The starting design is a nanobody (VHH) against a bacterial SCP2 domain-containing protein, and it has no reliably predicted way of sitting on that target. Calculation, not experiment, supplies every structure here and decides whether a swap strengthens binding, weakens it or leaves it alone.

Target: MEFTALLSFLVSIFDGAAKTNENFKKFLMGHECAIVIKTKDNKLGKRFIFKGGQFSADDALSDFDAAMVWSDETTAFNGMKDGEEGIKRALQNHFVSIDGKVHDFTWFGAVLKFCTT

Starting nanobody: QLQLVESGGGLVQAGGSLRLSCTASGRVNTMGWFRQGPGKEREFVALIFGSRRKHYYADSVKGRFTISRDNAKNTLYLQMNSLKSEDTAVYYCAADSDKSEGTPIDLYWGKGTRVTVSS

Modelled complex:
């Protein structure tokens, strides 16, 4: 499956949770950041924006607090489709790197976990 | 590995109805449907969160499509009514696995099922 489709799924999860889960909105009030997940060539990606207890997304790949930067689209999809284990392997093999504030990226993971329980 | 298997696609006349199914091989939390039309990017259709109390729909399908889940069968459904030619697409099931700690992203996709709506 395409990397872009996976990013759209993430956007849909966060957007849906922000509109239907009051505890998730309260959780989002506690932190603000912009997270980018992208390919190194800057051709594909998504920016995830958490501000004022709200969520939004756009196609800008700059102006972020943290970015997950994948070597290419195929590597990104293969890594991310396998969840945590896929990302751990990708980090170990240098297929992906974290650019910027790593703490904000780990918060991004907590956001995803919160909105799916 | 969690597997998602879609079924129920086919050819249908505009104005008709079709019901898609997606069976998961393991525990899942949030599930949803996406679709990819000819020459288009994959787009969101509908989500159902693990609580089953909350559904979320793309504007283009509200009022026509209904997402539901049968936990006993571990199966997600999409009831599609009042179908339009614009609904022609490959429909993909997607899910977040209900499982192991620590992962920020744990998403799985089915192989898709084709829906063709003829005029």
């Amino acid at each position: 499956m395409e990397f872009t489709a996976l990013l759209s799924f993430l956007v849909s999860i966060f957007d849906g949770a922000a509109k239907t889960n009051e505890n998730f909105k309260k959780f989002l009030m506690g932190h603000e950041c912009a997270i980018v997940i992208k390919t190194k060539d800057n051709k594909l990606g998504k920016r995830f924006i958490f501000k004022g207890g709200q969520f939004s997304a756009d196609d800008a790949l700059s102006d972020f607090d943290a970015a997950m930067v994948w070597s290419d689209e195929t590597t990104a999809f293969n890594g991310m489709k396998d969840g945590e284990e896929g990302i751990k392997r990708a980090l170990q093999n240098h297929f992906v790197s974290i650019d910027g504030k790593v703490h904000d990226f780990t918060w991004f993971g907590a956001v995803l976990k919160f909105c799916t329980t | 590995q969690l597997q998602l298997v879609e079924s129920g696609g086919g050819l249908v006349q505009a104005g008709g109805s079709l019901r898609l199914s997606c069976t998961a091989s393991g525990r899942v939390n949030t599930m949803g449907w996406f679709r990819q039309g000819p020459g288009k990017e994959r787009e969101f259709v509908a989500l159902i969160f693990g609580s089953r109390r909350k559904h979320y729909y793309a504007d283009s399908v509200k009022g026509r499509f209904t997402i539901s889940r049968d936990n006993a069968k571990n199966t997600l459904y999409l009831q599609m009514n009042s179908l339009k030619s614009e609904d022609t697409a490959v429909y993909y099931c997607a899910a977040d696995s209900d499982k192991s700690e620590g992962t920020p992203i744990d998403l799985y996709w089915g192989k898709g099922t084709r829906v063709t709506v003829s005029s």

Numbering runs sequentially along each chain rather than following an antibody scheme. Swaps are always in the binder, and each round starts from the best design so far, the current lead.

## Round 1: Position 47

Leu47 to Val is predicted to bind worse. Neither version can be placed on the target with confidence, so contacts offer no explanation. The starting design stays.

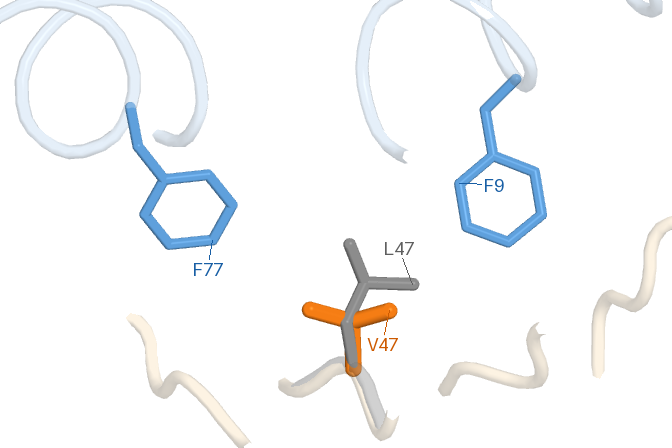
Leu47 to Val near target Phe9 and Phe77, with the old binder overlaid on the new pose (old side chain gray, new orange, target blue). Here and below, any dashes link polar atoms that lie close in one sampled model; a bond that most other predictions lack is treated as absent in the text.

## Round 2: Position 54

Lys54 to Arg strengthens predicted binding and becomes the current lead. The nanobody now has a defined pose, with Arg54 against target Thr20 and Asn21. Arginine's broad guanidinium group may suit this polar patch, though that contact alone need not explain the gain.

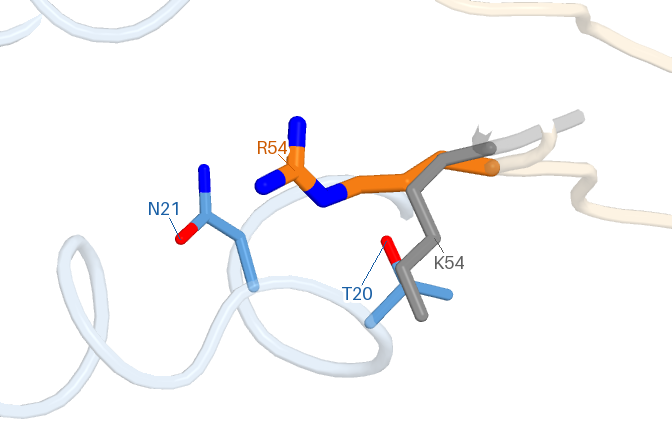
Lys54 to Arg beside target Thr20 and Asn21.

## Round 3: Position 105

Ile105 to Pro is predicted to bind better and is kept. In this third binding loop (CDR3), isoleucine touches target Leu6, Phe9, Leu10 and Leu112, while proline meets target Ile13 and Thr116. Since proline restricts the backbone, the benefit may come from loop shape.

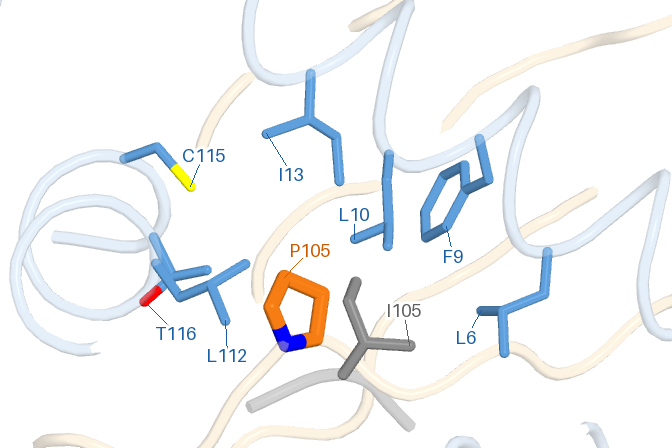
Ile105 to Pro among target Leu6, Phe9, Leu10, Ile13, Leu112 and Thr116.

## Round 4: Position 47

With Leu47 to Ile, predicted binding is far weaker. Leucine rests on target Ser12 and Ile13, whereas the variant has no dependable pose. Isoleucine and valine both branch next to the backbone, a shape that may fit poorly here. Leu47 stays.

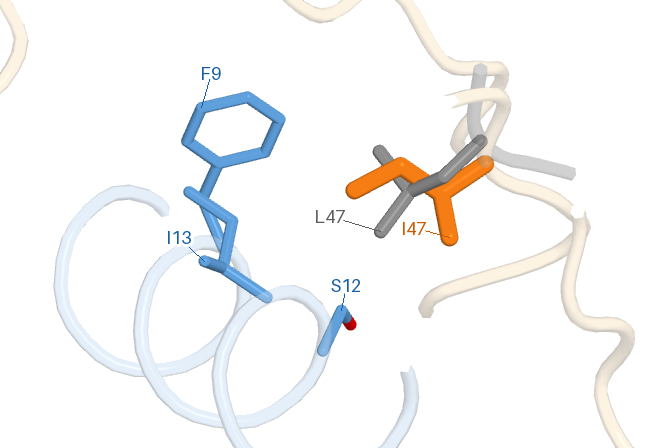
Leu47 to Ile near target Phe9, Ser12 and Ile13.

## Round 5: Position 107

Leu107 to Asp is predicted to bind far worse and is dropped. Leucine lies against target Leu6 and Phe9, and with aspartate the placement becomes uncertain. Burying a charge against these hydrophobic side chains is probably costly.

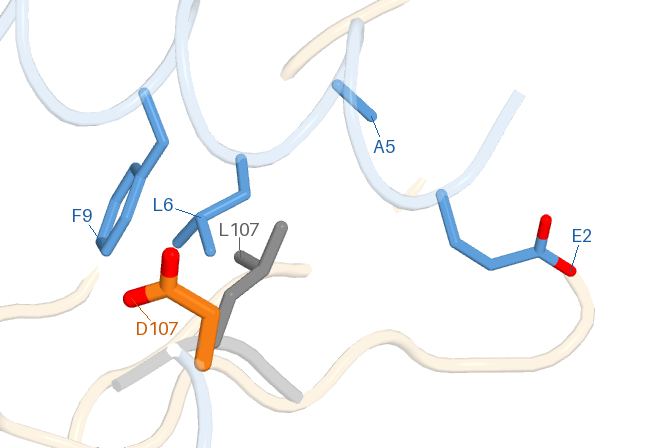
Leu107 to Asp, overlaid on the earlier pose, near target Glu2, Ala5, Leu6 and Phe9.

## Round 6: Position 107

Leu107 to Phe makes predicted binding far stronger and joins the current lead. Phenylalanine keeps the contacts with target Leu6 and Phe9, reaches Leu10 and Lys81, and forms a backbone-to-backbone hydrogen bond with Lys81. The larger ring likely fills this hydrophobic patch better.

Nearby, binder Pro104 leaves target Leu112 and gains a backbone hydrogen bond with target Glu84, while binder Asp106 meets target Asp82. The loop appears to reseat.

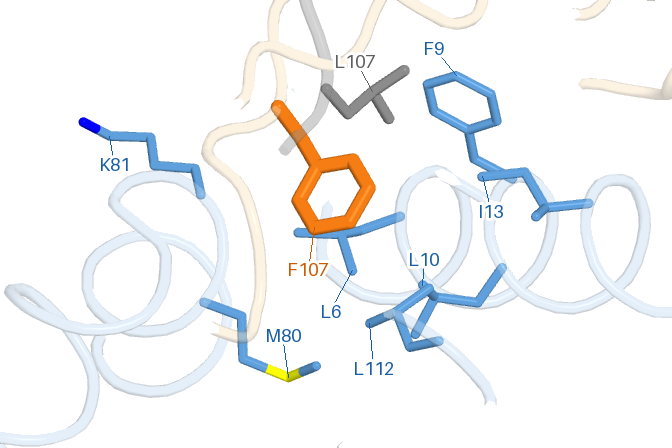
Leu107 to Phe among target Leu6, Phe9, Leu10 and Lys81.

## Round 7: Positions 96, 106 and 107

Asp96 to Glu, Asp106 to Tyr and Phe107 to Tyr together weaken predicted binding, so none is kept. Position 96 still touches target Thr116. Tyr106 stays on target Asp82 and adds hydrogen bonds to target Lys81 and Glu85, but Tyr107 loses target Leu6 and its own backbone bond to Lys81.

The bond between binder Pro104 and target Glu84 also goes. A hydroxyl in the hydrophobic patch may be unwelcome, but no single swap can be blamed.

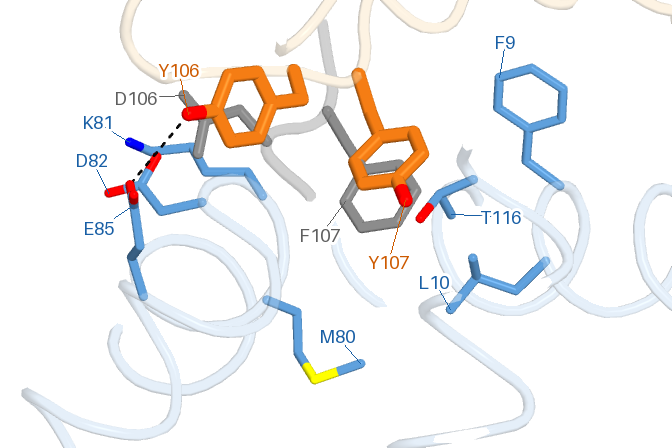
Phe107 to Tyr and Asp106 to Tyr near target Phe9, Leu10, Lys81, Asp82 and Glu85.

## Round 8: Position 104

Pro104 to Trp is predicted to bind better and is carried forward. Proline touches only target Gly83 and Glu84. Tryptophan keeps those contacts and the backbone bond to Glu84, and extends to target Met68, Ile87, Phe105, Phe108, Gly109 and Leu112. Its indole seems to fill a hydrophobic pocket beyond proline's reach.

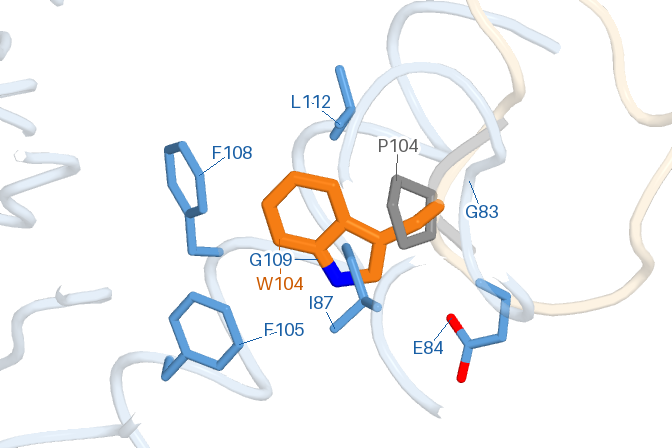
Pro104 to Trp among target Gly83, Glu84, Ile87, Phe105, Phe108 and Leu112.

## Round 9: Position 106

Asp106 to Tyr, alone this time, leaves predicted binding about the same. Both residues lie on target Asp82, and a hydrogen bond to the target's Gly83 backbone gives way to one with Glu85. It looks like an even trade, and Asp106 stays.

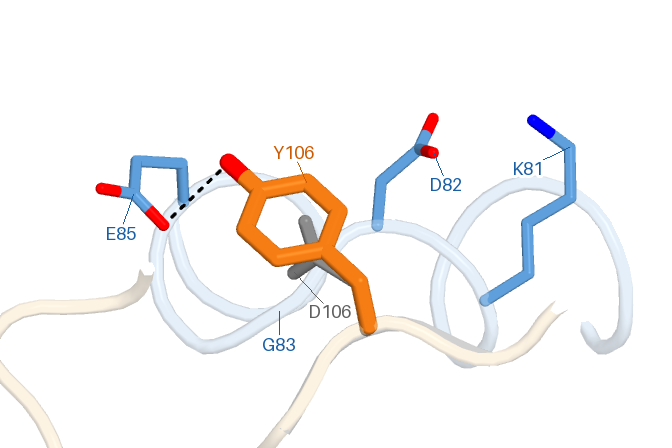
Asp106 to Tyr beside target Lys81, Asp82, Gly83 and Glu85.

## Round 10: Position 50

Gly50 to Ser makes no real difference to predicted binding. Glycine has no consistent target contact, and serine only grazes target Thr116 and Thr117, apparently too lightly to matter. Gly50 remains.

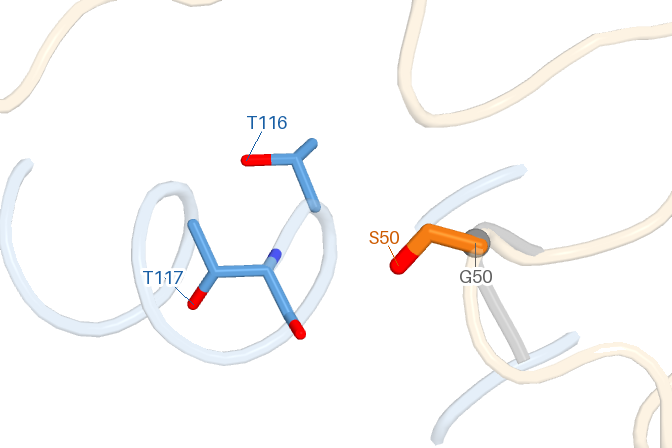
Gly50 to Ser near target Thr116 and Thr117.

## Round 11: Position 102

Gly102 to Glu is predicted to bind about equally well and is not kept. The backbone hydrogen bond to target Lys113 survives. Glutamate adds contact with target Glu84 but approaches the negative charge of Glu85, and binder Ser100 loses its contacts with both. These effects may cancel.

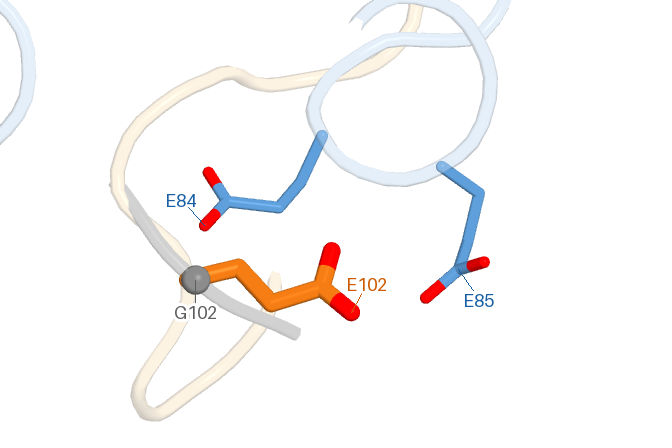
Gly102 to Glu beside target Glu84 and Glu85.

## Round 12: Position 105

After Pro105 to Phe, predicted binding is much weaker, so proline stays. Proline touches target Leu112 in the current lead, and phenylalanine adds target Phe9 and Leu10. However, binder Trp104 and Ser100 lose their hydrogen bonds to the target's Glu84 backbone. As with isoleucine, extra hydrophobic contact seems worth less than the loop shape proline supports.

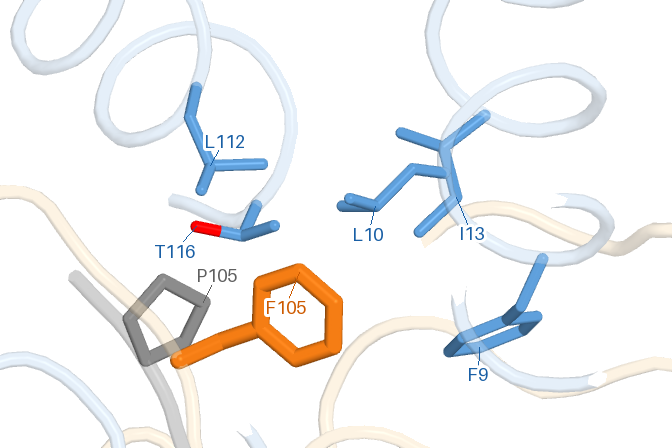
Pro105 to Phe among target Phe9, Leu10, Ile13, Leu112 and Thr116.

## Round 13: Position 55

His55 to Asn leaves predicted binding essentially unchanged. Either side chain merely brushes target Thr20, which suggests a peripheral position. His55 is retained.

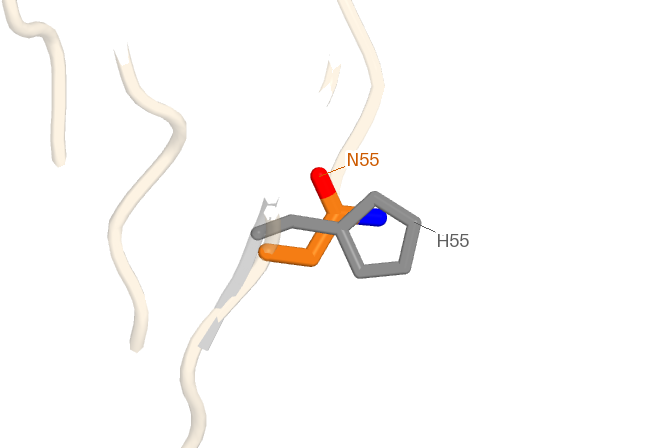
His55 to Asn, with no target residue close enough to draw.

## Round 14: Positions 96, 98 and 106

Asp96 to Val, Asp98 to Val and Asp106 to Tyr together give stronger predicted binding, and all enter the current lead. Val96 keeps target Thr116 and adds Phe9. Val98 meets target Lys113 and Thr116, where aspartate has no lasting contact. Tyr106 lies on target Asp82 and Gly83, without aspartate's hydrogen bond.

Because Tyr106 alone is neutral in round 9, the valines plausibly help by replacing charge with nonpolar surface. Neither is tested alone, though, and the swaps may cooperate.

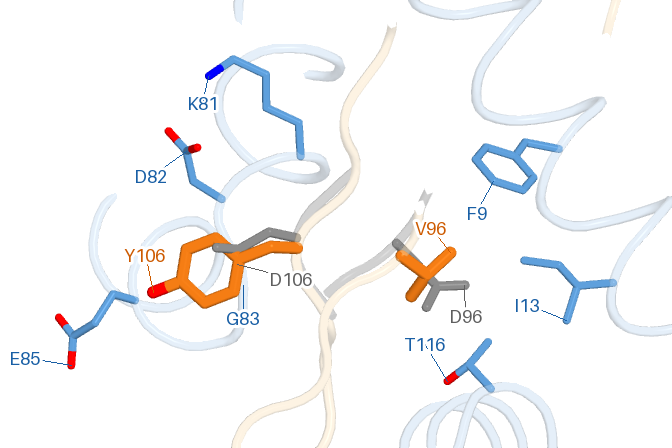
Asp106 to Tyr and Asp96 to Val near target Phe9, Asp82, Gly83 and Thr116.

## Round 15: Position 51

With Ser51 to Thr, predicted binding holds steady. Serine skims the target's last residue, Thr117, while threonine hydrogen-bonds to its backbone. Bonds to a potentially mobile chain end may be worth little, and Ser51 stays.

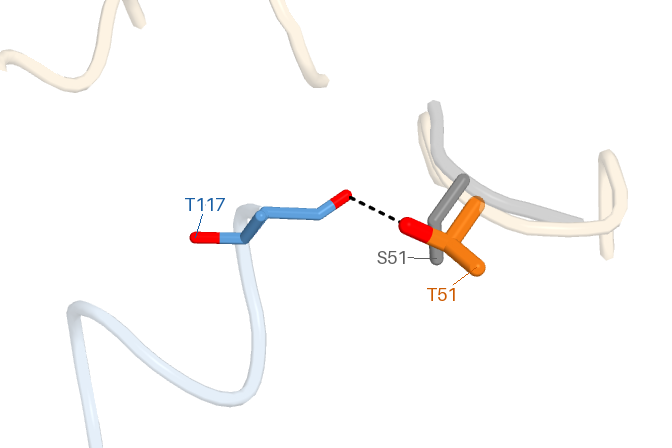
Ser51 to Thr beside target Thr117.

## Round 16: Position 54

Arg54 to Ser is predicted to bind about as well as the current lead, which keeps arginine. Serine gives up the packing against target Thr20 and Asn21 and a hydrogen bond to the Thr20 backbone, leaving only a faint touch on Thr20. Despite round 2, those contacts seem dispensable now, perhaps because CDR3 holds the pose.

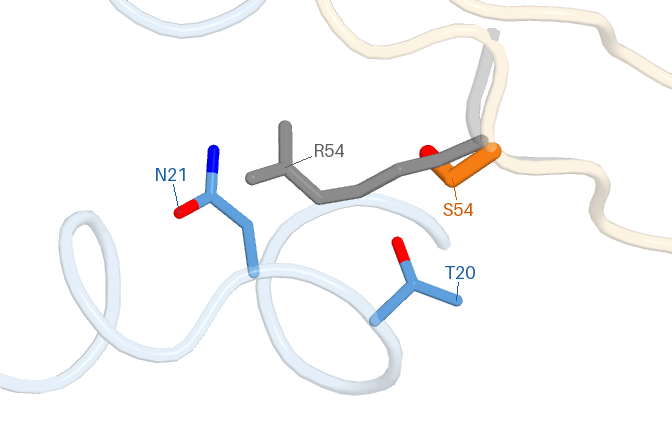
Arg54 to Ser beside target Thr20 and Asn21.

## Round 17: Position 29

Asn29 to Gln has no appreciable effect on predicted binding and is not adopted. Marginal contact with target Thr116 and Thr117 becomes firmer contact with Thr117, again suggesting that the chain end offers little.

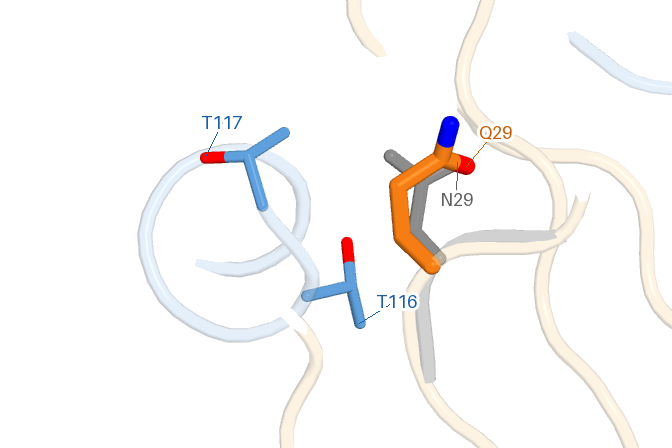
Asn29 to Gln near target Thr116 and Thr117.

## Round 18: Position 56

Tyr56 to Asp yields similar predicted binding, and tyrosine stays. Tyrosine lies along target Asp15, Gly16 and Lys19, hydrogen-bonding to Asp15 and Lys19. Aspartate forms a salt bridge with Lys19 but sits near the like-charged Asp15, so attraction and repulsion may balance.

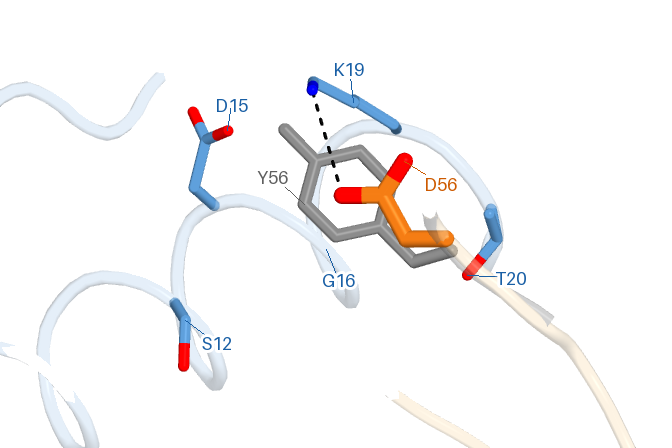
Tyr56 to Asp near target Asp15, Gly16 and Lys19.

## What the predictions favor

The best design is the one from round 14, predicted to bind far better than the start and with a confidently modelled interface. It carries Arg54, Val96, Val98, Trp104, Pro105, Tyr106 and Phe107.

Final nanobody: QLQLVESGGGLVQAGGSLRLSCTASGRVNTMGWFRQGPGKEREFVALIFGSRRRHYYADSVKGRFTISRDNAKNTLYLQMNSLKSEDTAVYYCAAVSVKSEGTWPYFYWGKGTRVTVSS

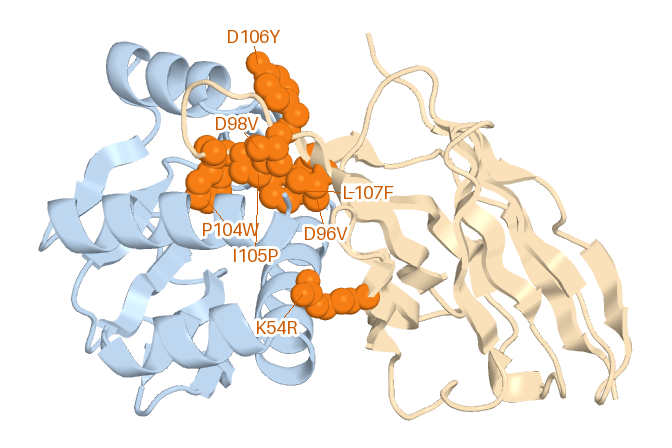
The final complex, with the target pale blue, the binder pale orange and side chains that differ from the start as orange spheres.

The predictions favor a CDR3 with large hydrophobic anchors on either side of a proline. Binder Phe107 covers target Leu6, Phe9 and Leu10, while binder Trp104 sits among target Met80, Ile87, Phe105, Phe108 and Leu112. Pro105 probably shapes the loop, whose backbone hydrogen-bonds to target Lys81, Gly83 and Glu84. Valines at 96 and 98, favored as a set with Tyr106, add nonpolar contact around target Thr116.

Along the target's first helix, binder position 47 prefers leucine, and binder Phe34, Phe44 and Phe49 add contacts whose importance is untested. Binder positions 29, 50, 51, 54, 55, 56, 102 and 106 each tolerate an alternative, and extra polar contacts there bring little once the pose is established.

The predictions argue against valine or isoleucine at 47, aspartate at 107, and bulky replacements for Pro105, even ones that touch more of the target.